# A nanobody against an IS3 family transposase

The target is an IS3 family transposase from Bacilli, possibly just one domain of the protein.

Target sequence: MAENLLNRDFVSEAPNQKWCTDITEMKDHVGNKLYLSAVIDLYDLFIVSYRYSNRNNNQLVEETIRAAFAANPQVKPLIHSDRGSQYTSYMYHGLMEEYGFVQSMSRAGYCLDNQPIERFFRLLKSEYYYRKKFDTAFHLEAGLNRFIDYYNKRRVTLKFNGLTPLMFRNQYEMAS

Starting nanobody: EVQLVESGGGLVQAGGSLRLSCVASGITIEESAIAWYRQPPGNERDWVATILDEQILYADSVKGRFTVSRDNAKNTLYLQMNSLEPEDTATYYCWDAFTLIWGQGTLVTVSS

Co-folded model of the target and the binder:
């Protein structure tokens, strides 16, 4: 079992030092399930990668992690998650060996240890998902793609003095 | 060439009002994230407000007293400053978050 290396230190001093990941469930208006797996960067709250499936399984997590490293080659972040079966699997440990990232996991019963990604899921649901009716899981997925693109690129936050996650990330990169 | 030109600063008594303008060229204000910052004498620049799309956010110190608006036809951003206090004395800058370009600033002095 991986240690809780994050230990509630959600502060990151640069992009791609600390990532959090989790899965959330949503449904279309007739009850078809859609699982969203996402990776959030703790520096800029940018959604690094995300994937969907009708099944909450290891493949969903594998695709999400591979997409994060495809978009950010050669980085070696700490990746924090809960203790879900996907993150304790042999598949996940294989990803750790392949990409060289460090695993961190929440302690059992400590909901605050995964708070940044859970805040993102609550925001996505309250600002978008609960306000709309989706005829199919495919329409829900398409809408979520547009929302996450908006979140990264166009949604301002007080945390960053009115910058978006992407702009805050770019400000660091331009200064470096 | 991207340029931001602030104007409208001046001397005002406490409790008074001023409206600052930021005229942009080389970018379209409607399509960008533009912020107001201020630099009090001898201090670092402090964030005041940001506008992007229909979203406007304010620093707590100015919320309720300052209002941002824009005129897309004139490619101009405004900062309406009401109920001014001596602590609002600063050089006010506009800043474009996409290009990282600053304006030259306009001085606001609030006398007691």
């Amino acid at each position: 079992m991986a240690e809780n290396l994050l230990n509630r230190d959600f502060v990151s001093e640069a992009p791609n030092q600390k990532w959090c990941t989790d899965i959330t469930e949503m449904k279309d208006h007739v009850g078809n399930k859609l699982y969203l797996s996402a990776v959030i960067d703790l520096y800029d709250l940018f959604i690094v990668s995300y994937r969907y499936s009708n099944r909450n399984n290891n493949q969903l997590v594998e695709e999400t992690i591979r997409a994060a490293f495809a978009a950010n080659p050669q980085v070696k972040p700490l990746i924090h998650s809960d203790r879900g079966s996907q993150y304790t699997s042999y598949m996940y440990h294989g990803l750790m060996e392949e990409y060289g990232f460090v695993q961190s996991m929440s302690r059992a019963g400590y909901c605050l240890d995964n708070q940044p990604i859970e805040r993102f899921f609550r925001l996505l649901k309250s600002e978008y998902y609960y306000r709309k009716k989706f005829d199919t899981a495919f329409h829900l997925e398409a809408g979520l793609n547009r929302f996450i693109d908006y979140y990264n690129k166009r949604r301002v936050t007080l945390k960053f003095n009115g910058l978006t996650p992407l702009m805050f990330r770019n400000q660091y990169e331009m200064a470096s | 060439e991207v340029q931001l030109v602030e104007s409208g600063g001046g001397l005002v008594q406490a409790g008074g009002s001023l409206r600052l303008s930021c005229v942009a060229s080389g970018i379209t204000i409607e399509e960008s994230a533009i912020a107001w910052y201020r630099q009090p004498p001898g201090n670092e620049r402090d964030w005041v407000a940001t506008i992007l799309d229909e979203q406007i956010l304010y620093a707590d110190s100015v919320k309720g007293r300052f209002t941002v608006s824009r005129d897309n036809a004139k490619n101009t951003l405004y900062l309406q400053m009401n109920s001014l206090e001596p602590e609002d004395t600063a050089t006010y800058y506009c800043w474009d978050a996409f290009t990282l370009i600053w304006g030259q600033g306009t001085l606001v002095t609030v006398s007691s």

The target site combines a loop, from Arg155 to Thr164, with helical residues including Arg154, Met167, Gln171 and Met174. The starting binder meets the loop and Arg154 through CDR2 and framework Trp47, while CDR3 lies against Leu163 and the helix beyond it. Numbering is sequential along each chain and follows no antibody scheme. All structures and effects described here are computed predictions, not measurements.

## Step 1: aspartate 53 to tyrosine, leucine 100 to isoleucine

If this pair of replacements is tested, it should come out far behind the starting design. Originally, Asp53 in CDR2 forms a salt bridge with target Arg154, and Leu100 in CDR3 rests on target Met174. The variant has no reliable pose. Losing the charge is a plausible cause, but the two effects cannot be separated.

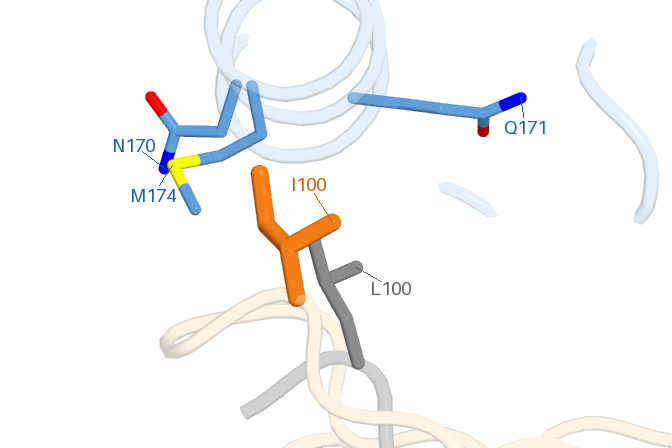
Leucine 100 to isoleucine near target Gln171 and Met174, with the old side chain gray, the new one orange and target residues blue. Each close-up shows one of several predicted models, with close polar atoms joined by dashes; the text goes by what most predictions agree on, which may be fewer bonds.

## Step 2: alanine 97 to proline, leucine 100 to tryptophan

Once this variant is considered, binding is expected to increase over the starting design. In CDR3, Ala97 only grazes target Leu163 and Met167, whereas proline packs against Leu163. Tryptophan keeps the contact with target Met174 and adds Gln171, and the backbone of binder Glu31 gains a hydrogen bond to target Arg154. A stiffer loop or broader packing could be responsible. Both replacements are carried forward.

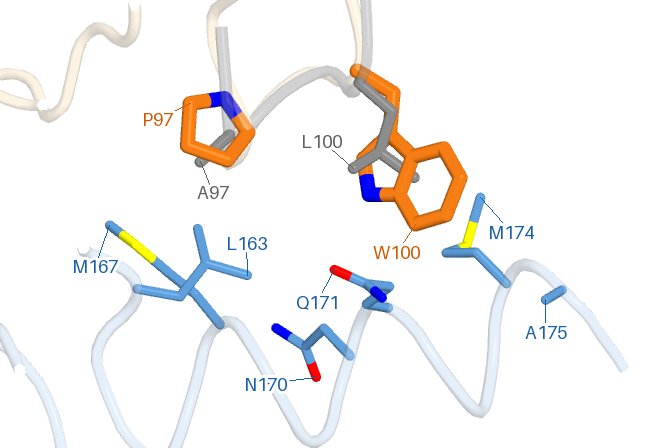
Alanine 97 to proline and leucine 100 to tryptophan, with target Leu163, Met167, Gln171 and Met174.

## Step 3: leucine 57 to methionine, proline 97 to leucine

With these replacements, the binder is predicted to bind worse than the best design so far. Leu57 in CDR2 leaves target Val156, Thr157 and Leu158, and Pro97 leaves Leu163, as the nanobody adopts a different pose. Met57 now meets target Ser89, Tyr90 and His93, while Leu97 lies along target Gln103 to Met105 and makes backbone hydrogen bonds. The relocation obscures each replacement's role, and neither is kept.

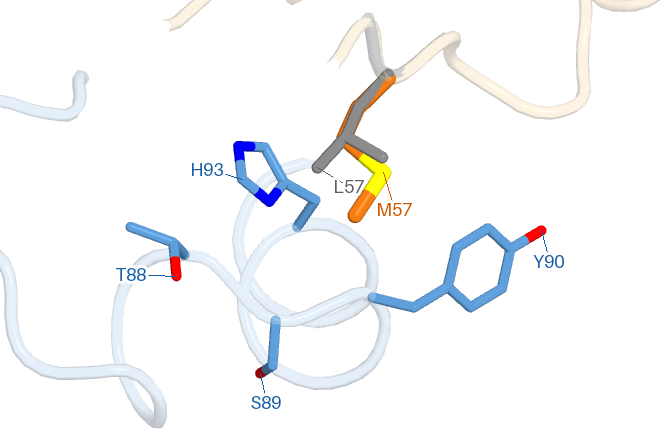
Leucine 57 to methionine near target Ser89, Tyr90 and His93, with the old binder laid onto the new pose.

## Step 4: phenylalanine 98 to glutamine

If this replacement is made, binding is likely to be better. Phe98 in CDR3 starts out against target Met167, but has no consistent contact in the best design so far. Glutamine reaches Met167, and binder Trp100 additionally touches target Ala175. A flexible, polar side chain may suit this position better than an idle aromatic ring. Gln98 is retained.

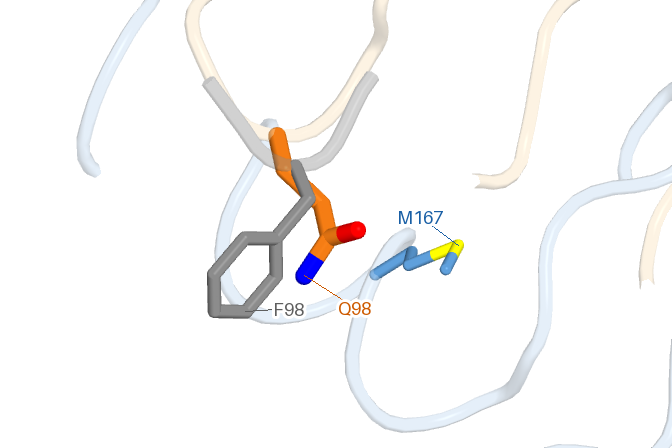
Phenylalanine 98 to glutamine beside target Met167.

## Step 5: threonine 50 to proline, leucine 57 to arginine

When introduced into this binder, these CDR2 replacements are predicted to impair binding severely. Thr50 hydrogen-bonds to the backbone of target Asn161 and packs against Gly162, while Leu57 covers target Val156 to Leu158. No dependable pose remains afterwards. Proline lacks the hydroxyl and arginine brings charge to a largely nonpolar patch, so either could be at fault. Both are dropped.

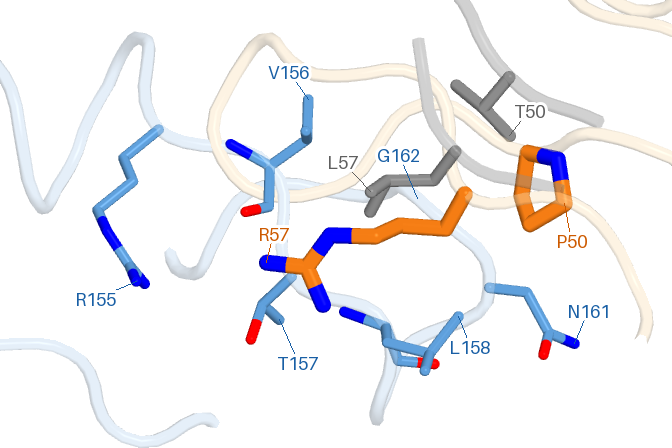
Threonine 50 to proline and leucine 57 to arginine, laid onto the earlier pose near target Val156, Leu158, Asn161 and Gly162.

## Step 6: leucine 52 to asparagine

Tested alone, this variant should fall far behind the best design so far. Leu52 in CDR2 packs against target Arg154 and Val156, and with asparagine the binder cannot be placed with confidence. A small polar amide is probably a poor partner for valine and the hydrocarbon stem of arginine. Leucine stays.

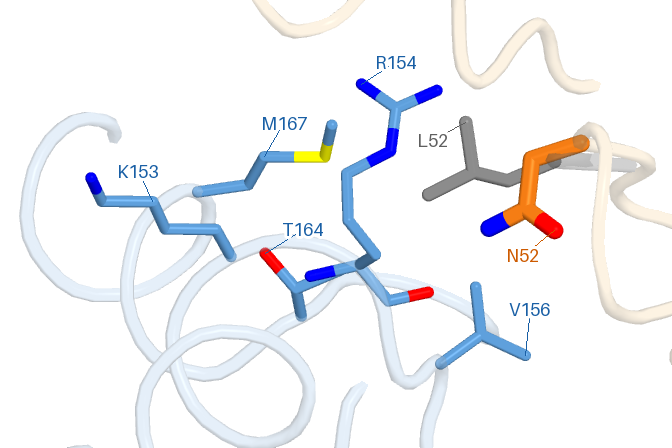
Leucine 52 to asparagine, laid onto the earlier pose near target Arg154 and Val156.

## Step 7: aspartate 53 to serine

With serine here, binding is expected to decrease sharply. The salt bridge to target Arg154 disappears, and the short, neutral side chain finds no lasting contact. This single replacement suggests that the charge pair is a major anchor. Aspartate stays.

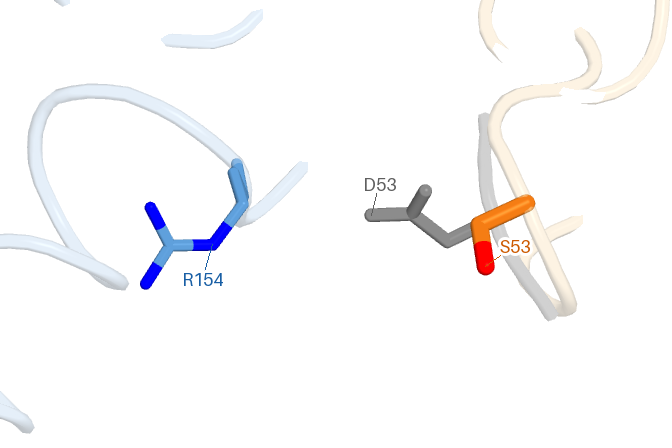
Aspartate 53 to serine beside target Arg154.

## Step 8: threonine 50 to leucine

As for this replacement, the binder ends up binding much worse in the prediction. Threonine's hydrogen bond to target Asn161 and its packing against Gly162 give way to an uncertain pose. Leucine has no hydroxyl and may be too bulky so close to the target backbone. It is discarded.

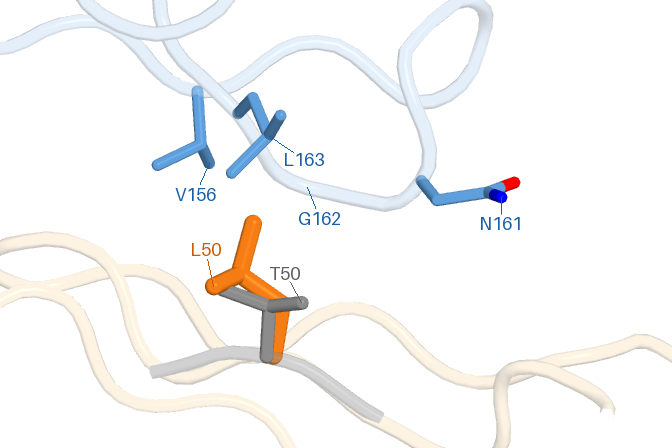
Threonine 50 to leucine, laid onto the earlier pose near target Asn161 and Gly162.

## Step 9: tryptophan 100 to asparagine

If asparagine is placed here, binding is likely to be better. Tryptophan packs against target Gln171, Met174 and Ala175, whereas asparagine merely brushes the first two. Binder Gln98 loses its contact with target Met167, but binder Trp95 regains the packing on target Leu163 and Gln171 that it has in the starting design. Removing one large ring may let the other settle. Asn100 is carried forward with Pro97 and Gln98.

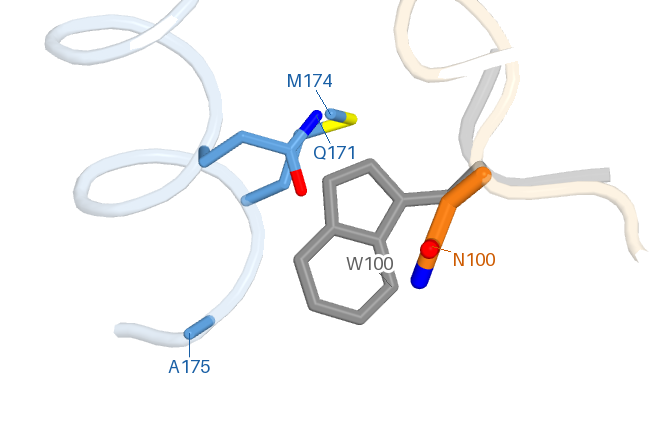
Tryptophan 100 to asparagine near target Gln171, Met174 and Ala175.

## Step 10: leucine 52 to phenylalanine

In the prediction, this replacement has no appreciable effect on binding. Phenylalanine preserves the packing on target Arg154 and Val156 and extends to Thr164 and Met167. The position appears to accept a larger hydrophobic group without rewarding it, and leucine is retained.

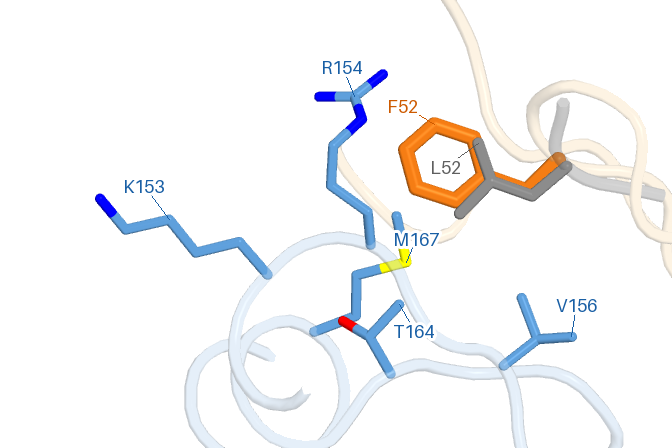
Leucine 52 to phenylalanine among target Arg154, Val156, Thr164 and Met167.

## Step 11: proline 97 to leucine

If this replacement is tested by itself, it should come out far behind the best design so far. By now, Pro97 both packs on target Leu163 and makes a backbone hydrogen bond to Gln171. Leucine touches Leu163 and Met167 but loses that bond. Binder Gln98 returns to Met167, while binder Trp95 loses Leu163 and Gln171. Proline, which stays, may hold CDR3 in a shape that supports both the bond and the tryptophan.

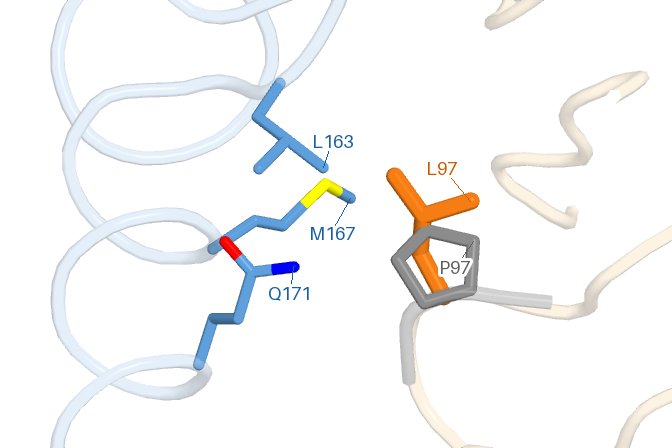
Proline 97 to leucine near target Leu163, Met167 and Gln171.

## Step 12: leucine 52 to glutamine, aspartate 53 to asparagine

Once this pair is introduced, binding is expected to drop steeply. Neutral amides replace both the hydrophobic group on target Arg154 and Val156 and the charged partner of Arg154, leaving no credible pose. Either loss could suffice, given steps 6 and 7. Neither replacement is kept.

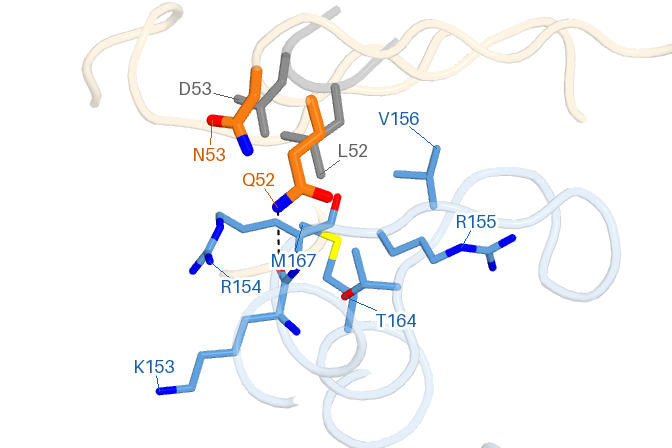
Leucine 52 to glutamine and aspartate 53 to asparagine near target Arg154 and Val156.

## Step 13: glutamate 31 to glutamine

As for this CDR1 replacement, the binder is predicted to bind about as well as before. Glu31 makes only marginal contact with target Arg154, while Gln31 hydrogen-bonds to it through its own backbone. The negative charge seems dispensable here, but glutamate remains.

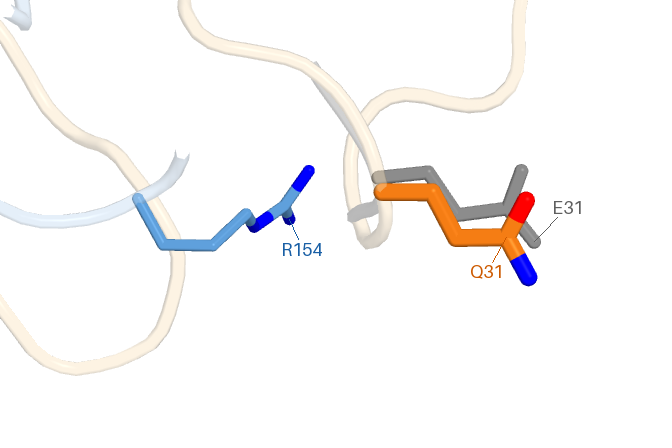
Glutamate 31 to glutamine beside target Arg154.

## Step 14: aspartate 53 to glutamate, proline 97 to glutamine

If these replacements are made, binding is likely to be far poorer. Glu53 preserves the salt bridge to target Arg154. Gln97 packs on target Leu163 and Met167 and hydrogen-bonds to the backbone of Gly162, but proline's bond to Gln171 is lost, as is the contact of binder Trp95 with Gln171. The resemblance to step 11 points toward position 97, though the longer acid may also contribute. Both are dropped.

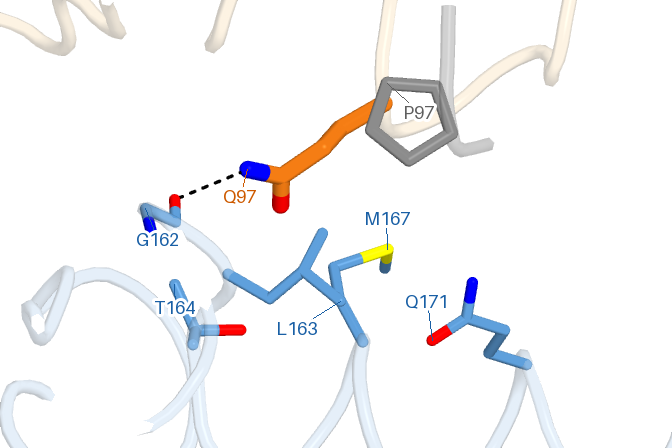
Proline 97 to glutamine near target Gly162, Leu163, Met167 and Gln171.

## Step 15: glutamate 31 to tyrosine

When introduced into this binder, tyrosine leaves predicted binding essentially unchanged. As with glutamine, a glancing contact with target Arg154 becomes a hydrogen bond from the binder backbone, which may explain why side-chain identity matters so little. Glutamate remains.

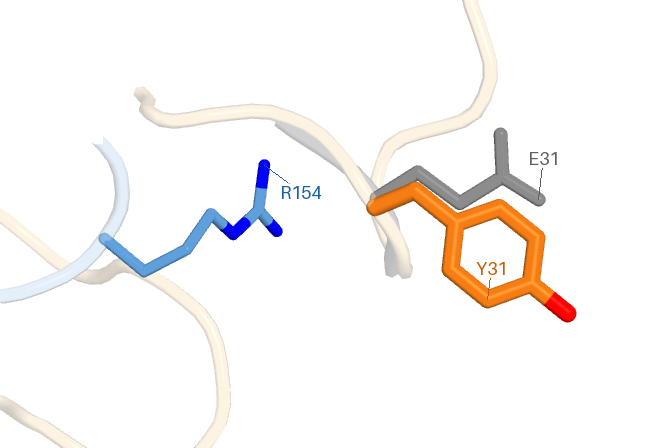
Glutamate 31 to tyrosine beside target Arg154.

## Step 16: proline 97 to asparagine

If this variant is tested, it should come out behind the best design so far. Asparagine packs on target Leu163 and Met167, and binder Leu52 also reaches Met167, but the backbone hydrogen bond to target Gln171 again disappears. The extra packing apparently fails to compensate, and proline stays.

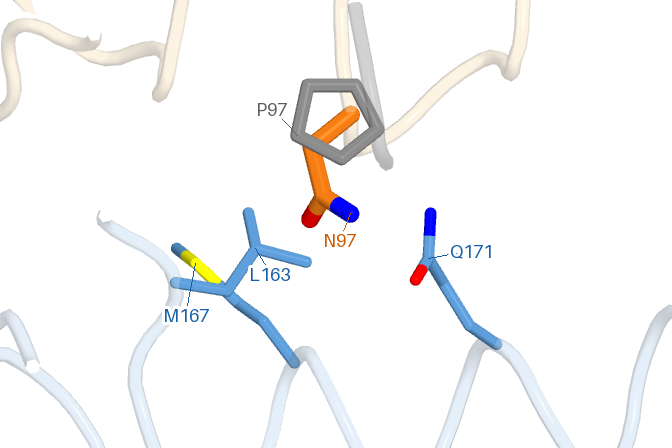
Proline 97 to asparagine near target Leu163, Met167 and Gln171.

## The resulting design

The best design overall is that of step 9, carrying alanine 97 to proline, phenylalanine 98 to glutamine and leucine 100 to asparagine. Its interface is modelled with confidence, and it is predicted to bind far better than the starting nanobody.

Final sequence: EVQLVESGGGLVQAGGSLRLSCVASGITIEESAIAWYRQPPGNERDWVATILDEQILYADSVKGRFTVSRDNAKNTLYLQMNSLEPEDTATYYCWDPQTNIWGQGTLVTVSS

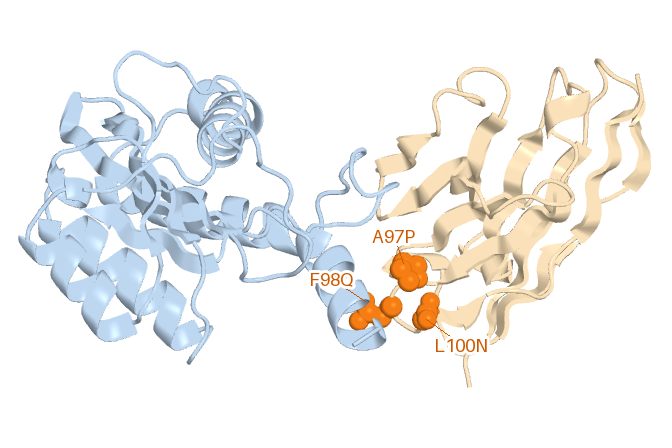
The final complex, with the target pale blue, the binder pale orange and side chains that differ from the start as orange spheres.

## What this target wants from a binder

In CDR2, the predictions favor aspartate at 53 to pair with target Arg154, leucine or phenylalanine at 52 against Arg154 and Val156, and threonine at 50 to bond with the backbone of Asn161. Binder Ala33, Trp47, Gln55 and Leu57 also carry the modelled interface, although none is replaced on its own.

In CDR3, they favor proline at 97, with its backbone bonded to target Gln171, and Trp95 seated on Leu163 and Gln171. Polar amides suit positions 98 and 100 despite making little final contact. Position 31 in CDR1 tolerates quite different side chains.

The predictions argue against removing the charge at 53, placing a polar amide at 52, putting leucine at 50 or giving up Pro97. Touching more target residues is no advantage in itself, particularly when it costs the contacts of Trp95 or the hydrogen bond to Gln171.